# Shaping a minibinder against a halobacterial TIGR04206 protein

The target, a TIGR04206 family protein from Halobacteria (possibly one domain of it): MTTPTPPDPSPRSAPAGGTEPSESGPTARRVALAVLLCGVVPWSVQLPPGSLPFFRFAWGGVSLAPVLFVRPLPTYLGLSGSPLLWRWMLASACWLVALGSAALGRVGREDARVTAGLLSLAGAVNASVALSFRPSRLAVPVGSLVLWGVAAWRYRAWRYRTAR

The starting design, a 78-residue minibinder: SKEEHEAAAKAMTLKVAEANIEDVEEELKEAEAKGPDSPEAKLARRKLRILKELYELLEKGKMSAVDVAFGINVVNNM

In silico complex, binder last:
Amino acid sequence: MTTPTPPDPSPRSAPAGGTEPSESGPTARRVALAVLLCGVVPWSVQLPPGSLPFFRFAWGGVSLAPVLFVRPLPTYLGLSGSPLLWRWMLASACWLVALGSAALGRVGREDARVTAGLLSLAGAVNASVALSFRPSRLAVPVGSLVLWGVAAWRYRAWRYRTAR
Amino acid sequence: SKEEHEAAAKAMTLKVAEANIEDVEEELKEAEAKGPDSPEAKLARRKLRILKELYELLEKGKMSAVDVAFGINVVNNM
């Protein structure tokens, strides 16, 4: 006589290897791409004296005039005592960690709160850098809008899951 | 036409350097009103010294227009 084992009321025998299946591969890819794009778009557009635009990115700067140049962020590090450069580096680091958090979504380890919080902070720091310039060096923190938009999307994803 | 482009780049960069010197001179004046030894005044003097050196190096042909333009950009981010 084979006695059926009662259903286990606890899932203690579930695979406990700590590996949670990725909830949705295409969604995780879309999140990582969205966060990546936050670092590809210009974070601020500035008109320094002489009236020619400078574009500040997460990774460095691009100037169109008086002469075209592209310079990565580390080339600015000779000014490491500058509060502005430290804030720029902080925002870039926040974005980079947010990208790492989003990339962990492919193995089910993304924390949407971490992603949202870091992108929000990066946007806020980027805006504070832009707003700290004298009016003669007007800067517009356009990238903060992109960072905050993606942050809001990730926050709503977290809130939807917790409000179930 | 290559010489014309290089001369135009030099001329534009000298004008940008001059505009930045004038802006930092105003920044220094405002900072000195807060105190001649304030951190803001010390920083503005350093910016002004660098900009004037960049202007002179470019004018004498000892530094390229692109390197001077980047130097001005670095001062803008100090």

The binder met the site with two helices. Helix 1 ran past the target's loop residues P66 and P49 and offered acidic side chains to its R134 and R137. Helix 3 lay against the target's strand residues F54 and F69 and helical residues Y76, L79 and L84. All structures and binding changes here were computed, not measured.

## Trial 1: M12F and A19N

M12F and A19N, both in helix 1, left predicted binding about the same. The phenylalanine kept methionine's contact with target P66 and added A65, while the asparagine rested on target P49 as alanine had. The starting design remained the running best.

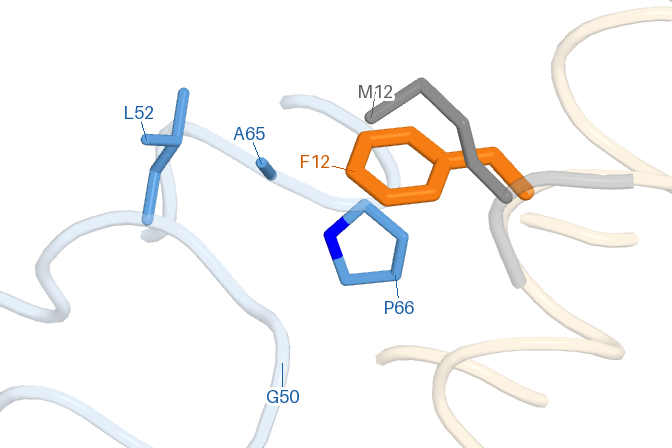
M12F near target A65 and P66, with the old side chain gray, the new one orange and target residues blue. These views use one predicted model apiece and draw its polar contacts as dashes; some don't hold up in repeat predictions, and the text doesn't count them.

## Trial 2: F70R and N73D

With F70R and N73D in helix 3, predicted binding was reduced. Binder F70 had covered target F69, R71, T75 and Y76; arginine touched only F69. The new aspartate formed a salt bridge with target R71 but left F54. Lost nonpolar packing may have outweighed the charge pair, and both changes were dropped.

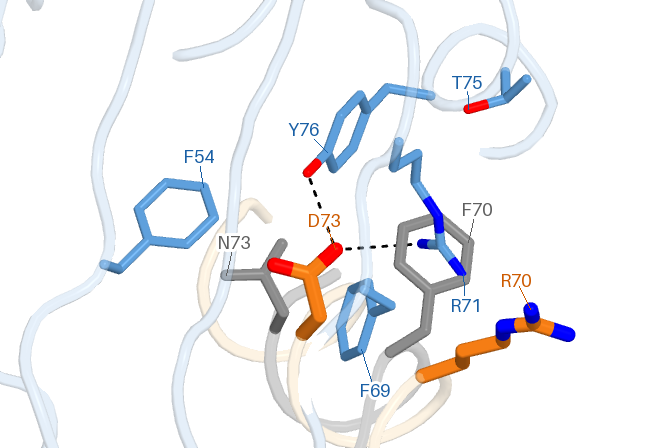
F70R and N73D beside target F54, F69, R71, T75 and Y76.

## Trial 3: V16A and N77F

V16A and N77F improved predicted binding. Near the end of helix 3, N77 had hydrogen-bonded to target R56 and touched L84. Phenylalanine gave up that bond but nestled among target F54, R56, Y76, L84, L85, W88 and F133, keeping the backbone hydrogen bond to S82. In helix 1, position 16 shifted from target P66 to G50 and L52.

Filling a largely hydrophobic pocket is the likelier explanation, although the changes were not tested separately. Both entered the running best.

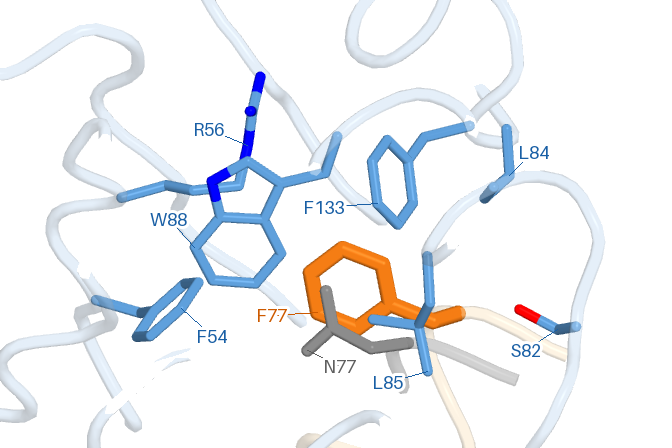
N77F among target F54, R56, L84, L85, W88 and F133.

## Trial 4: M12A and N73R

Predicted binding was essentially unchanged by M12A and N73R. Alanine still reached target P66. Arginine lost asparagine's hydrogen bond to target Y76 but lay against P48, F54 and F69, perhaps compensating with its long side chain. Neither was kept.

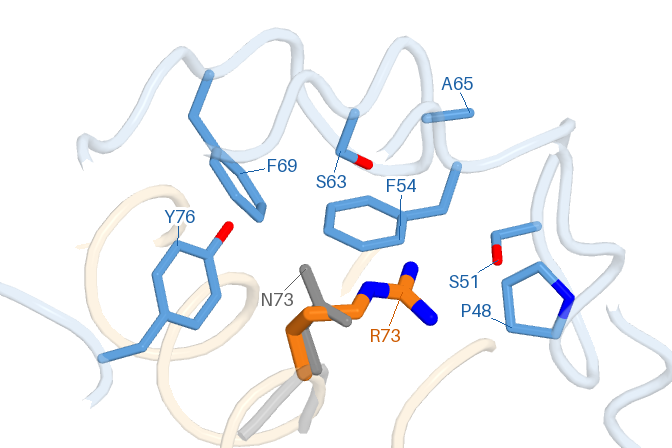
N73R near target P48, F54, F69 and Y76.

## Trial 5: E30D and F70L

E30D with F70L made no real difference to predicted binding. The shorter acid preserved the salt bridge to target R134. Leucine held the ring's contacts with target F69, R71, Y76 and L79, missing only T75, which suggests that this patch does not require an aromatic partner. The running best stood.

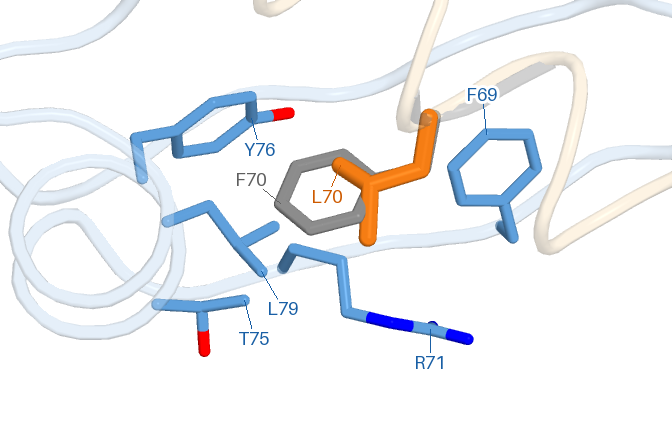
F70L against target F69, R71, T75, Y76 and L79.

## Trial 6: V24L and V66I

After V24L and V66I, predicted binding held steady. Either side chain at position 24 only grazed target R137. Early in helix 3, isoleucine added target V67 to valine's contact with F69, to no evident benefit. The pair was set aside.

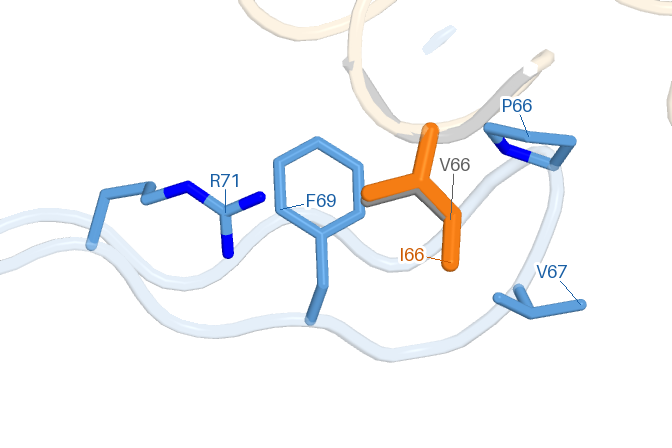
V66I beside target V67 and F69.

## Trial 7: M12A and N73P

Pairing M12A with N73P reduced predicted binding, and neither was retained. Position 12 still touched target P66, while proline met F54 and F69 without bonding to Y76. Trial 4 shared M12A and lost that bond too, so the difference points to proline itself. Lacking a backbone NH, it probably strained helix 3.

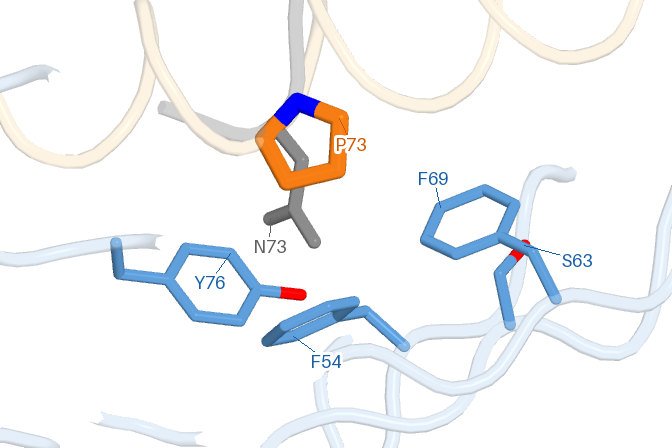
N73P near target F54, F69 and Y76.

## Trial 8: A9I and E27Q

A9I and E27Q, in helix 1, kept predicted binding level. Alanine had rested on target P66, whereas isoleucine merely brushed V67. Glutamine still lay against target R134 without the salt bridge, possibly tolerated because other binder acids were nearby. Neither change went forward.

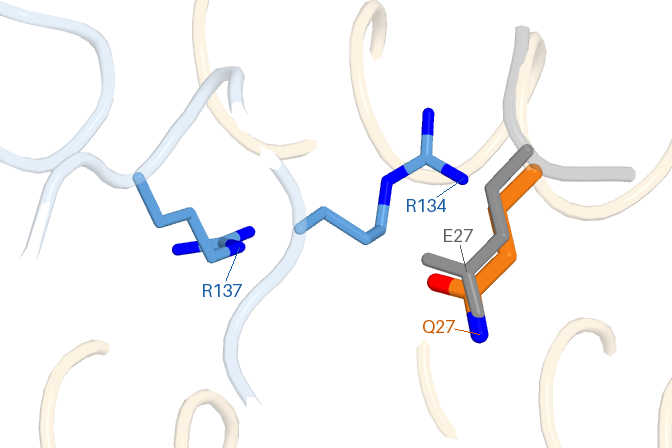
E27Q beside target R134 and R137.

## Trial 9: M12L and V66R

Predicted binding improved with M12L and V66R. Leucine had less contact with target P66 than methionine. Arginine kept valine's contact with target F69, added V67 and hydrogen-bonded to the backbone of L68. Elsewhere, binder N73 gained packing against target F69 and Y76, and binder N76 bonded to target Q46.

Arginine can lie along nonpolar groups while its tip donates hydrogen bonds, something isoleucine could not offer. That may explain the gain, though M12L could have contributed. Both joined the running best.

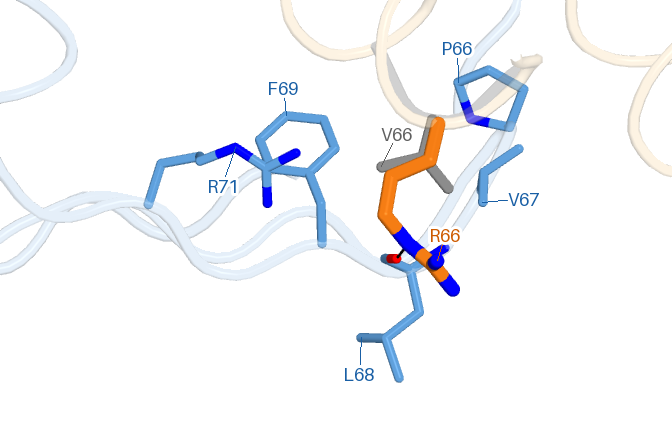
V66R alongside target V67, L68 and F69.

## Trial 10: R66E and F77R

R66E and F77R sharply reduced predicted binding. The complex could not be modelled reliably, so the new contacts are unknown. Glutamate could not donate arginine's hydrogen bond to the target's L68 backbone, and arginine at 77 would bring a positive charge into a hydrophobic pocket beside target R56. Either might be responsible, and both were discarded.

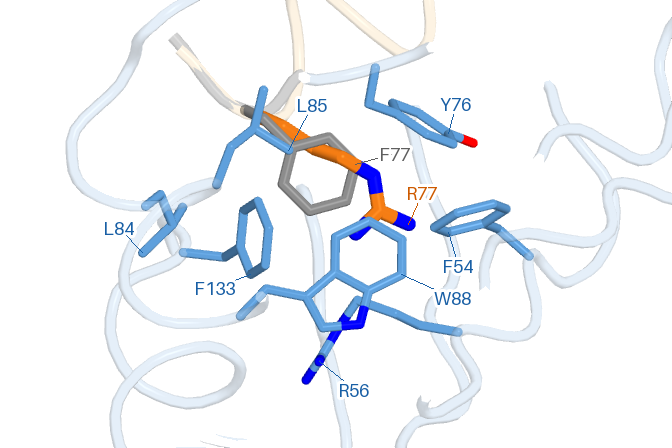
F77R laid onto the earlier design's pose, among target F54, R56, L84, W88 and F133.

## Trial 11: A19N and N20E

A19N and N20E left predicted binding roughly where it was. Position 19 lost steady contact with target P49. At position 20, hydrogen bonds to the target's P49 backbone and R137 gave way to a salt bridge with R137, apparently an even trade. The running best stayed.

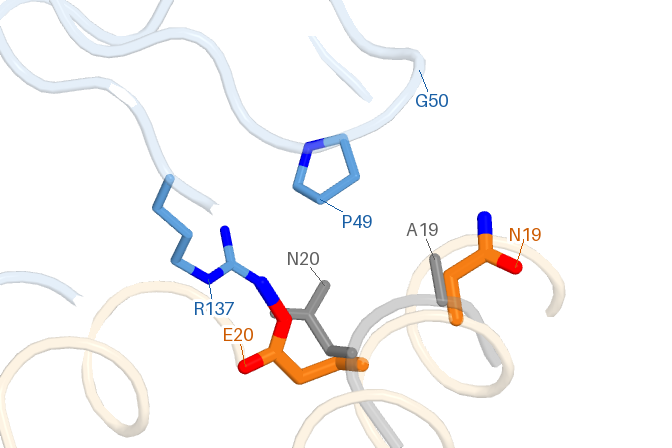
A19N and N20E near target P49, G50 and R137.

## Trial 12: V68A and N73H

Predicted binding was reduced by V68A and N73H, which were not kept. Position 68 had no consistent target contact before or after. Histidine reproduced asparagine's packing on target F54, F69 and Y76, and its hydrogen bond to Y76. These contacts do not explain the decline, although the loss of binder D67's salt bridge to target R71 hints at a shift in helix 3.

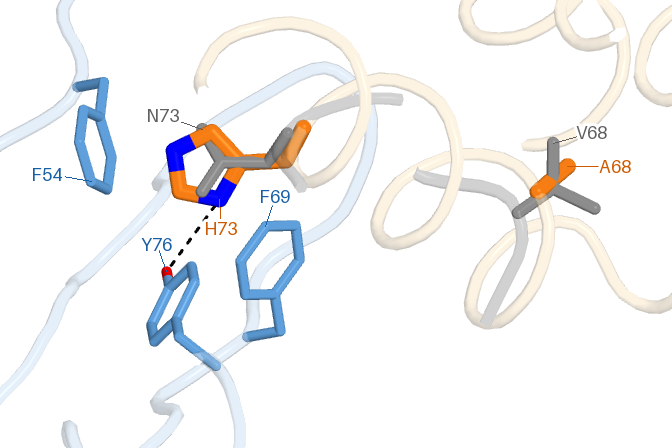
V68A and N73H, shown with target F54, F69 and Y76.

## Trial 13: E27Y and F77L

E27Y and F77L brought a large reduction in predicted binding. Tyrosine stayed against target R134, but binder E30 lost its salt bridge there. Leucine kept target F54, Y76, L84 and L85 without reaching R56, W88 or F133. The pocket may need a broad ring to fill it, though E27Y could share the blame. Both were dropped.

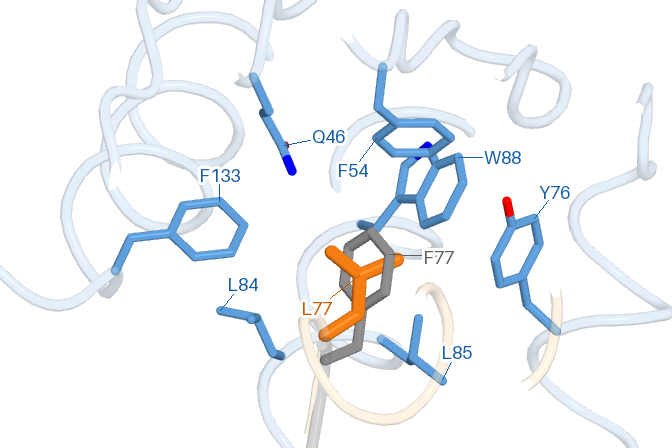
F77L among target F54, L84, L85, W88 and F133.

## Trial 14: N73A and F77N

With N73A and F77N, predicted binding was greatly reduced. Alanine touched target F54 and F69 but lost Y76. Asparagine at 77 gave up all the pocket packing and instead hydrogen-bonded to target Q46. Vacating the pocket was probably the main cost, and neither change was retained.

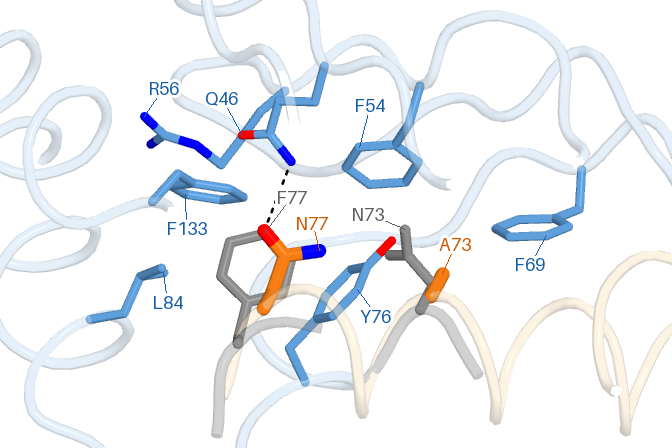
N73A and F77N near target Q46, F54, F69, Y76 and F133.

## Trial 15: E30Q and N73K

The combination of E30Q and N73K reduced predicted binding. Glutamine lost the salt bridge to target R134. Lysine stayed on target F54 and F69 but hydrogen-bonded to Q46 instead of Y76, and helix 1 lost contacts with target P49. Since arginine had been tolerated at 73, positive charge alone is an unlikely cause. The running best stood.

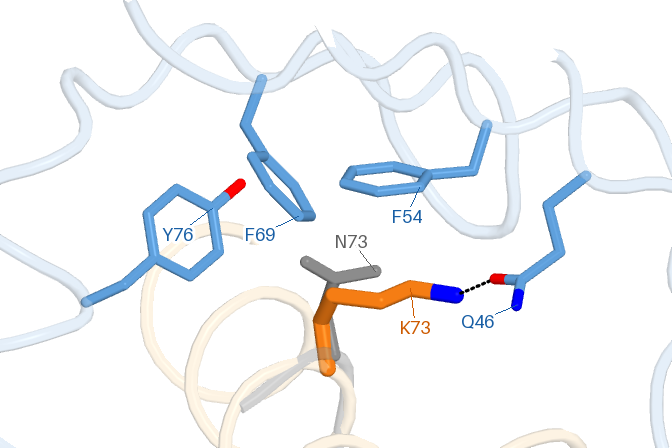
N73K beside target Q46, F54, F69 and Y76.

## Trial 16: N20S and F70Y

N20S and F70Y also reduced predicted binding. Serine lost asparagine's hydrogen bonds to target P49 and R137. Tyrosine kept most of the ring's packing and added hydrogen bonds to target T75 and the Y76 backbone. Those bonds may not have repaid the cost of burying a hydroxyl, or the loss at 20 may have dominated. Neither was kept.

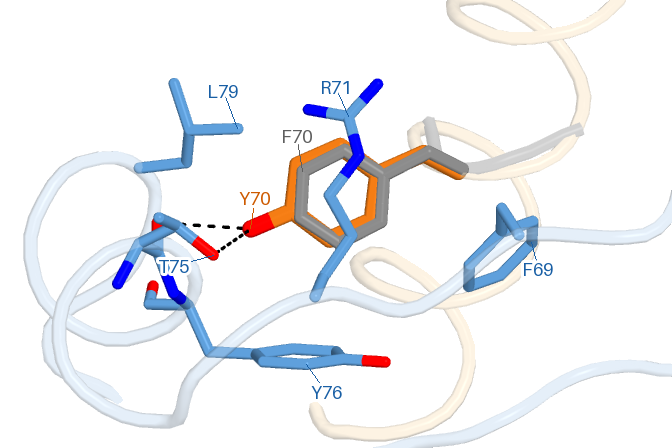
F70Y against target F69, R71, T75, Y76 and L79.

## What this target wants

The best design came from trial 9 and carried M12L, V16A, V66R and N77F. Its interface was modelled with confidence, and its predicted binding was greatly improved over the start.

Its sequence: SKEEHEAAAKALTLKAAEANIEDVEEELKEAEAKGPDSPEAKLARRKLRILKELYELLEKGKMSARDVAFGINVVNFM

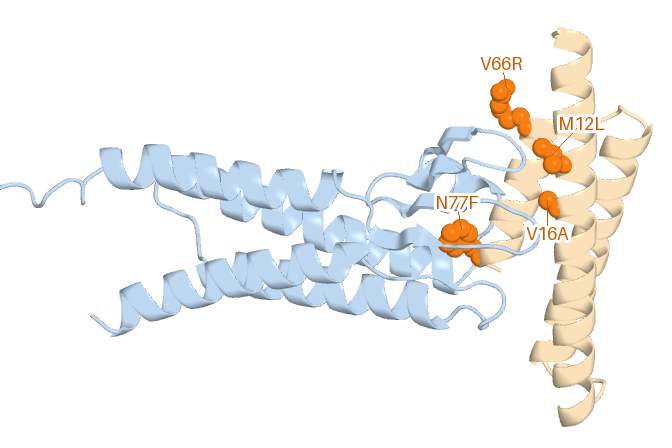
The final complex, with the target pale blue, the binder pale orange and the side chains that differ from the start as orange spheres.

Although the changes came in pairs, the predictions most consistently favored phenylalanine at binder position 77, filling the pocket around target F54, L84, W88 and F133. Along the same helix, they favored phenylalanine or leucine at 70, over target F69, Y76 and L79, and arginine at 66, reaching the target's L68 backbone. Asparagine suited 73, with arginine tolerated.

On helix 1, they favored acids at 23 and 30 facing target R134, and asparagine or glutamate at 20 facing R137, though D23 was never varied. Extra bulk at 9, 12 or 24 brought no predicted gain. The choices to avoid appeared to be proline at 73, arginine or tyrosine at 70 and, above all, a smaller, polar or charged side chain at 77.